Mutation trials on a nanobody against a Moumouvirus ankyrin repeat-containing protein

The target was an ankyrin repeat-containing protein from Moumouvirus: MINEYEFKKYLVDAIRIDNINSAIELIKKHKYYNVALDTSIKENYIMLVKYLIINKYCSIDDAIIISLENLQMEIFSYLKKFVTDLKPLLNVVILNNNADSIIQIMEKIQDPYNFFY

The starting binder was this nanobody, numbered sequentially and not by an antibody scheme: QVQLVESGGGVVQPGRSLRLSCAASGSIDNIVVTGWYRQAPGKQRELVASIDDIIGNTNYADSVKGRFTISRDNSKNTMYLQMNSLKPEDTAVYYCYARVAVATSLGGLDFADYWGQGTQVTVSS

A model of the two together, with the target as the first chain:
Amino acid sequence: MINEYEFKKYLVDAIRIDNINSAIELIKKHKYYNVALDTSIKENYIMLVKYLIINKYCSIDDAIIISLENLQMEIFSYLKKFVTDLKPLLNVVILNNNADSIIQIMEKIQDPYNFFY
Amino acid sequence: QVQLVESGGGVVQPGRSLRLSCAASGSIDNIVVTGWYRQAPGKQRELVASIDDIIGNTNYADSVKGRFTISRDNSKNTMYLQMNSLKPEDTAVYYCYARVAVATSLGGLDFADYWGQGTQVTVSS
């Protein structure tokens, strides 16, 4: 039995060698779904994000917010296709982040494929 | 919305091969399962082969294991069913199938199923 900190370290190791099967086995065994979601998004590992959402282990809304807050625009672009109204989620992001972060996030939403920012 | 277009059906002799193709277009990033079903006259539609789009696991009906192979060419957004050692019992309309993840509203996840128009495969001597 491992704690969330140890789980995150092992999950990052599996992600960085692109071993999705090991990552999924860790998630099945320890069930730290929200840690797995946050870690997968921060590591930009979209396949594991898809796994967590499709199996309904994690909220799409939470994943969108985390993706925006971490400027993971590929993951955000995938997830926004499941949402009919982004306004409530953007409001959460605006309310919970400082002005500099909000400016960065909003610029990326307008031009998500501009890699020079 | 996903559109599926099948091709490659036809009439062949027993023991021969056919390759079915299914070109997918539309919201294809949201596809979570792709596959082939078939329906013979007077029978229910049955699964032939499928791919889990995230992990890549395949599933085959027992009646086609070892003879049929499902595969995907990501560069063309096209799925294939290679059908070898065809038998008269394989005669059916073959349907391309996709299951797509969709949002229901306020963050709920649901699924929508899409079907091609079907392509006839006839195996007869």
């Amino acid at each position: 039995m491992i704690n969330e900190y140890e789980f995150k370290k092992y999950l990052v190791d599996a992600i960085r060698i692109d071993n999705i099967n090991s990552a999924i086995e860790l998630i099945k065994k320890h069930k730290y779904y929200n840690v797995a979601l946050d870690t997968s998004i921060k590591e930009n590992y979209i396949m594991l994000v898809k796994y967590l959402i499709i199996n309904k282990y994690c909220s799409i809304d939470d994943a969108i917010i985390i993706s925006l807050e971490n400027l993971q625009m590929e993951i955000f672009s995938y997830l926004k296709k499941f949402v009919t109204d982004l306004k409530p989620l953007l409001n959460v992001v605006i309310l919970n982040n400082n002005a500099d972060s909000i400016i960065q996030i909003m610029e990326k939403i307008q031009d998500p494929y501009n890699f020079f920012y | 919305q996903v559109q599926l277009v099948e091709s490659g059906g036809g009439v062949v002799q027993p023991g021969r091969s056919l390759r079915l193709s299914c070109a997918a277009s539309g919201s294809i990033d949201n596809i979570v399962v792709t596959g082939w079903y078939r329906q013979a006259p007077g029978k229910q539609r049955e699964l032939v082969a499928s791919i889990d789009d995230i992990i890549g696991n395949t599933n085959y009906a027992d009646s086609v294991k070892g003879r049929f192979t499902i595969s995907r060419d990501n560069s063309k957004n096209t799925m294939y069913l290679q059908m070898n050692s065809l038998k008269p019992e394989d005669t059916a309309v073959y349907y391309c199938y996709a299951r797509v993840a969709v949002a229901t509203s306020l963050g709920g996840l649901d699924f929508a199923d899409y079907w091609g128009q079907g392509t006839q495969v006839t195996v007869s001597s």

All structures and binding effects here were computed, and would need to be confirmed by experiment.

Trial 1 made A103W in the binder's CDR3, and its predicted affinity trailed that of the running best, then the starting design. A103 had rested against F82, on a helix of the target. With tryptophan there, the complex could not be modelled reliably. A likely reading was that a site suited to a methyl group had no room for an indole ring. Alanine was kept.

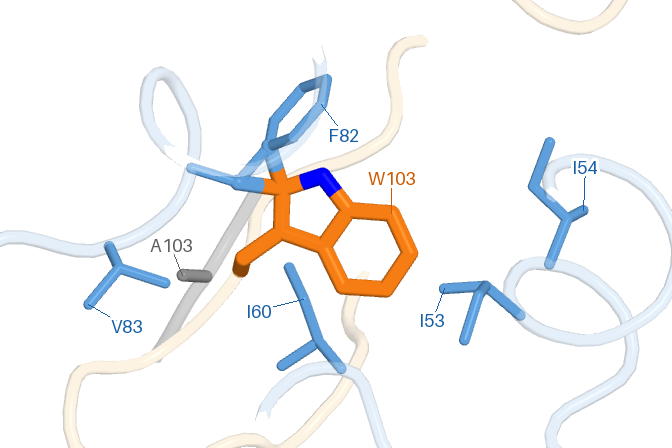
A103W near target I53, I54, I60, F82 and V83, with the old side chain in gray, the new one in orange and target residues in blue. The close-ups each come from a single predicted structure, whose polar contacts are dashed; some don't hold up in repeat predictions, and the text doesn't count them.

In trial 2, the S105M variant of the binder was predicted to keep about the same affinity. This CDR3 serine only grazed T84, in a target loop, and methionine did no more. The longer, more hydrophobic side chain apparently found no surface to bury itself against, and the mutation was not carried forward.

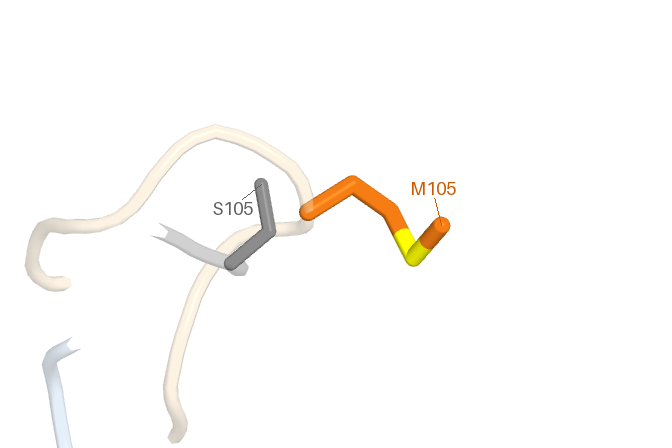
S105M, with the old binder laid onto the new pose and no target residue near enough to draw.

Carrying I55T in trial 3, the nanobody was predicted to be a far stronger binder than the running best. I55, in CDR2, had packed against target I24, whereas T55 only brushed I20, N21 and I24 on that helix. Lighter contact did not by itself explain so large a gain. Possibly the smaller, more polar threonine suited a partly exposed spot beside target N21, or let CDR2 settle more comfortably. The I55T design became the running best.

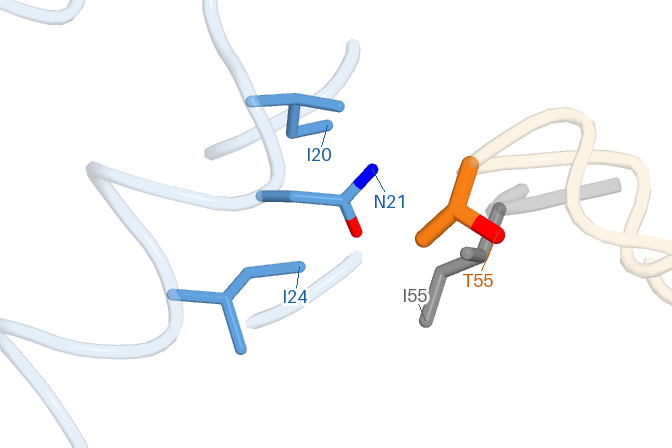
I55T beside target I20, N21 and I24.

With G108P in place in trial 4, the binder was expected to bind the target far worse. G108, in CDR3, had formed a hydrogen bond from main chain to main chain with target F82, and the variant had no dependable bound structure. Proline lacks an amide hydrogen and restricts the backbone, so it probably could not reproduce the loop shape that glycine allowed. The mutation was dropped.

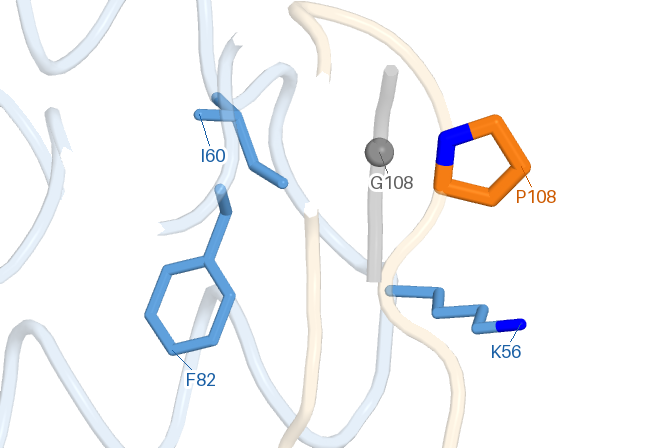
G108P, with the variant laid onto the earlier design's pose near target K56, I60 and F82.

Trial 5 made I54M in the binder's CDR2, and the computed affinity fell below that of the running best. Both isoleucine and methionine lay against M47, K50, Y51 and I54 of the target, a largely hydrophobic helix face, so the contacts did not account for the loss. The branched, stiffer isoleucine may have fitted that face at a lower cost in flexibility. Binder I54 stayed.

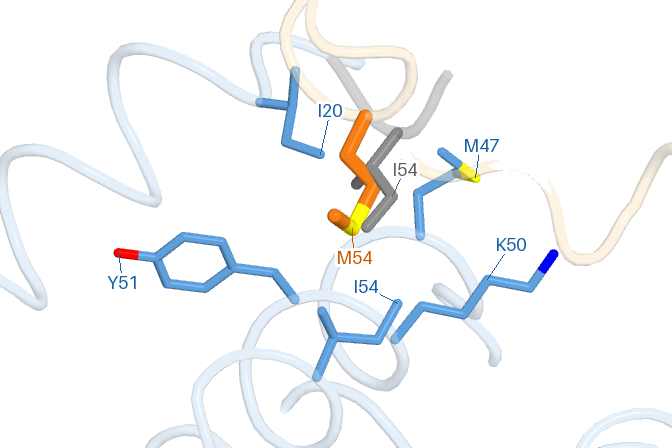
Binder mutation I54M against target I20, M47, K50, Y51 and I54.

In trial 6, the G107P variant lost predicted affinity. G107, in CDR3, had lightly touched target F82 and T84. Proline kept only the touch on F82, while binder L109 picked up packing against target I53. This suggested that the rigid residue had nudged the loop into a less favorable arrangement, for which the added packing did not compensate. Glycine was retained.

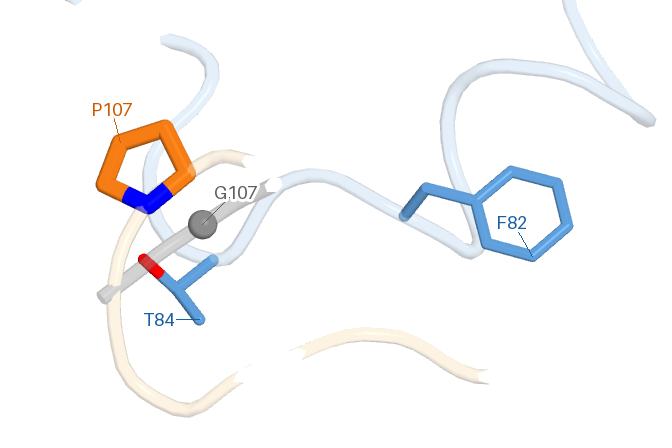
G107P next to target F82 and T84.

Carrying L109G in trial 7, the nanobody was modelled as a far weaker binder. In the running best, this CDR3 leucine sat against target I54 and F82 and made a backbone hydrogen bond to target K56. Without the side chain, the binder could not be placed on the target with any certainty. Glycine can still form backbone hydrogen bonds, so the likelier causes were lost hydrophobic packing and a floppier loop. The mutation was discarded.

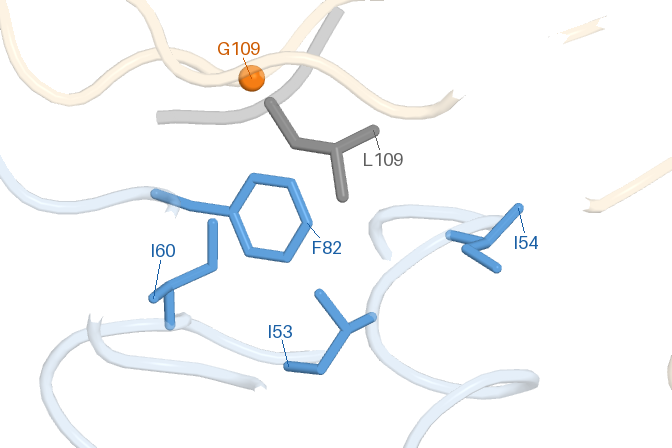
L109G, with the variant laid onto the earlier design's pose near target I53, I54, I60 and F82.

With S105R in place in trial 8, the binder was predicted to bind the target about as well as before. Arginine, like serine and methionine, made only glancing contact with target T84. That such different side chains behaved alike suggested that this position lay at the margin of the interface. The running best was unchanged.

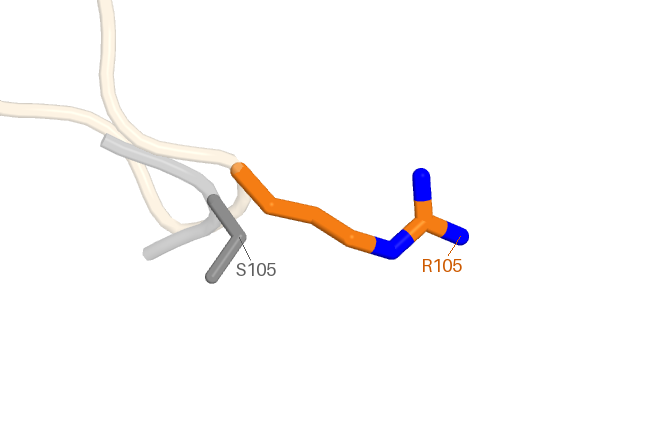
S105R, with no target residue near enough to draw.

In trial 9, the affinity computed for G108K trailed that of the running best. The main-chain hydrogen bond to target F82 disappeared, and lysine found no lasting partner on the target. Neighboring binder L109 also lost its backbone hydrogen bond to target K56, although it gained packing on target I53. Together with G108P, this implied that the loop needed glycine's small size or backbone freedom to bring its main chain up to the target. G108 was kept.

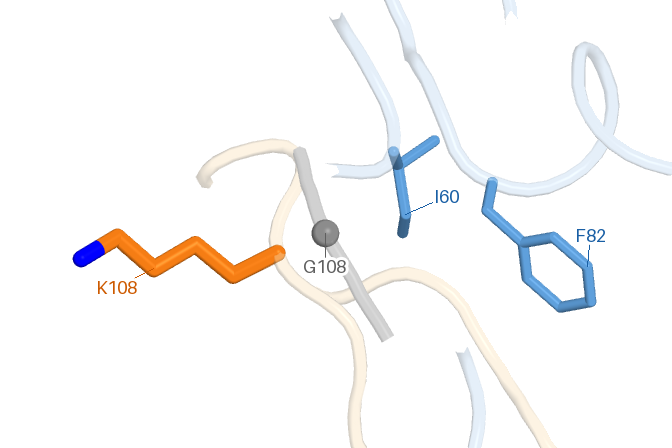
G108K near target I60 and F82.

In trial 10, the F111Y variant was predicted to lose affinity. F111, in CDR3, had leaned on target I54. Tyrosine preserved that contact and added a hydrogen bond to the same residue's backbone, and binder L109 gained contact with target I53. These additions did not explain the loss. One possibility was that stripping water from the hydroxyl and accommodating it cost more than the new bond returned. Phenylalanine stayed.

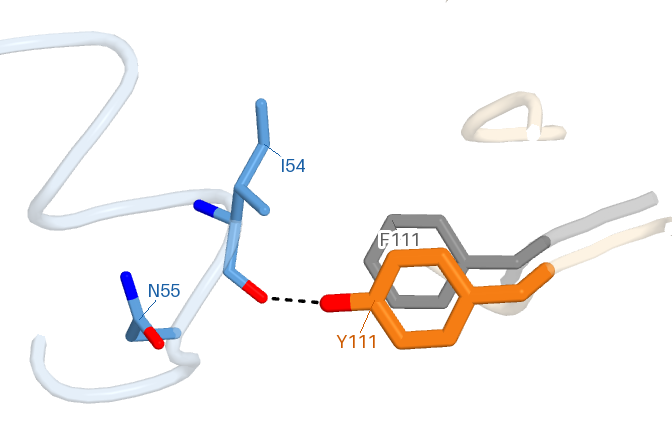
F111Y beside target I54 and N55.

Carrying V102I in trial 11, the nanobody was expected to bind much like the running best. At this CDR3 position, valine and isoleucine both just skimmed target F82, so the extra carbon seemed to add little useful packing. The mutation was not adopted.

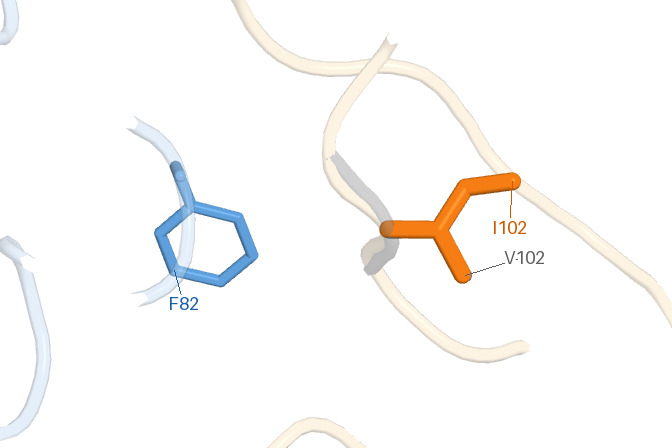
V102I next to target F82.

With V32F in place in trial 12, the binder's modelled hold on the target was about the same. This CDR1 residue packed against target I54 both before and after, while binder L109 traded its contact with target I54 for one with target I60. The interface appeared to absorb the larger ring by rearranging, with no net benefit. Valine was retained.

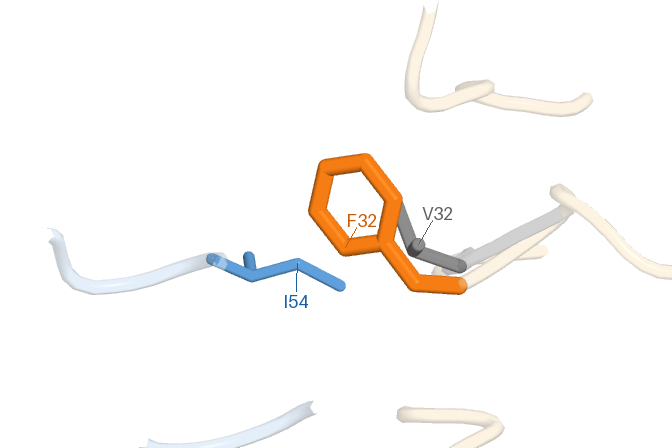
V32F against target I54.

In trial 13, the predicted affinity conferred by L109V exceeded that of the running best. Valine kept the backbone hydrogen bond to target K56 and the packing on target F82, but gave up leucine's contact with target I54. The contacts alone did not explain the gain. Read alongside L109G, it suggested that the position needed a hydrophobic side chain, and that a compact, beta-branched one fitted more easily or steadied the loop. L109V joined I55T in the running best.

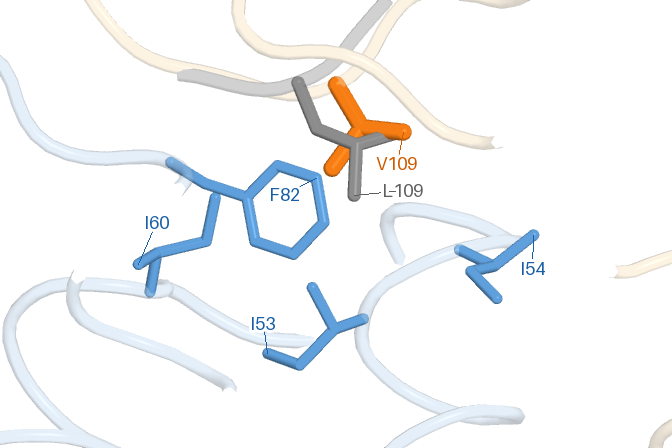
L109V among target I53, I54, I60 and F82.

In trial 14, the N30T variant gained predicted affinity. N30, in CDR1, had made faint contact with target Y78 and K81, and threonine extended that light touch to target F82. Its methyl group may have suited this aromatic patch better than asparagine's polar amide, though contacts so slight made the explanation tentative. N30T was carried into the running best.

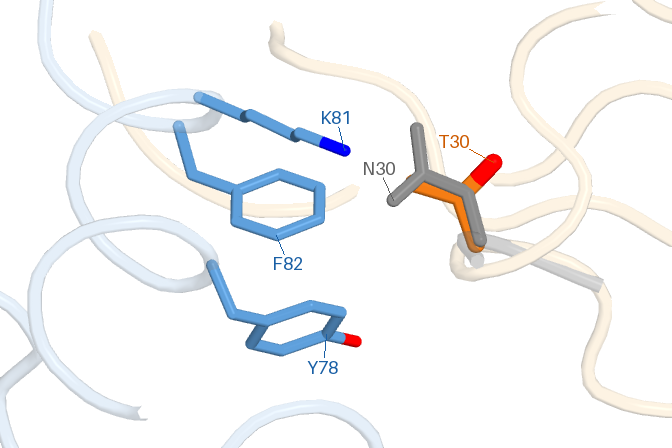
N30T near target Y78, K81 and F82.

Carrying G107S in trial 15, the nanobody was predicted to be about as strong a binder as the running best. Where glycine had grazed target F82 and T84, serine formed a hydrogen bond with target D61. Such a bond may do little more than replace those both groups would make with water. The position tolerated serine better than it had proline, but the mutation was not kept.

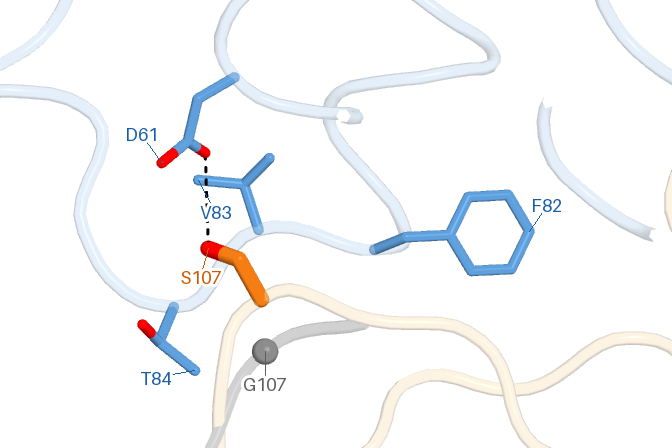
G107S with target D61, F82, V83 and T84.

The best design overall carried N30T, I55T and L109V. Its interface was modelled with confidence, and it was predicted to bind far better than the starting design.

Its sequence was: QVQLVESGGGVVQPGRSLRLSCAASGSIDTIVVTGWYRQAPGKQRELVASIDDITGNTNYADSVKGRFTISRDNSKNTMYLQMNSLKPEDTAVYYCYARVAVATSLGGVDFADYWGQGTQVTVSS

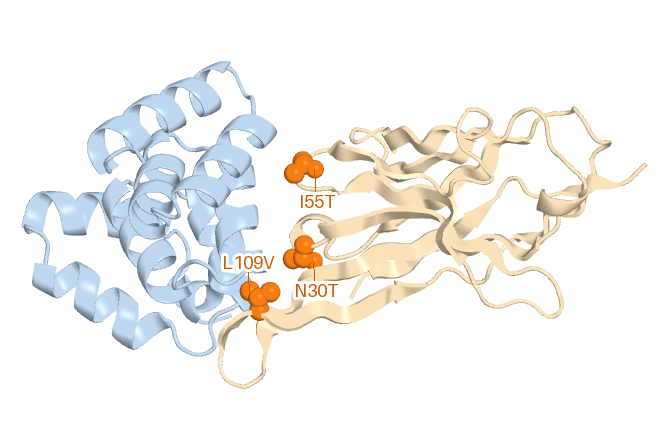
The whole final complex, with the target in pale blue, the binder in pale orange and the side chains changed by N30T, I55T and L109V as orange spheres.

Taken together, the predictions favored a binder that covered two hydrophobic areas of the target with closely fitting side chains. On the helix face formed by target M47, K50, Y51 and I54, binder I54 did better than methionine. Binder V32 and F111 also pressed on target I54, with valine or phenylalanine acceptable at 32 and phenylalanine preferred to tyrosine at 111. Target F82 was covered by the compact binder residues A101, A103 and V109.

Backbone hydrogen bonds tied binder G108 to target F82 and binder V109 to target K56. In the final model, binder D29 also made a salt bridge with target K81 and a backbone hydrogen bond to target K50, and binder N57 made a hydrogen bond to target N21, although neither binder position was mutated. At the lightly touching binder positions 30 and 55, the predictions favored threonine, while the changes tried at 102 and 105 made little difference.

The predictions argued against a bulky ring at binder position 103, proline at 107, replacing the glycine at 108 and removing the side chain at 109. They also gave no reward for the hydrogen bonds added at 107 and 111. What they favored was modestly sized, beta-branched side chains at 30, 54, 55 and 109, and a CDR3 able to lay its backbone against the target.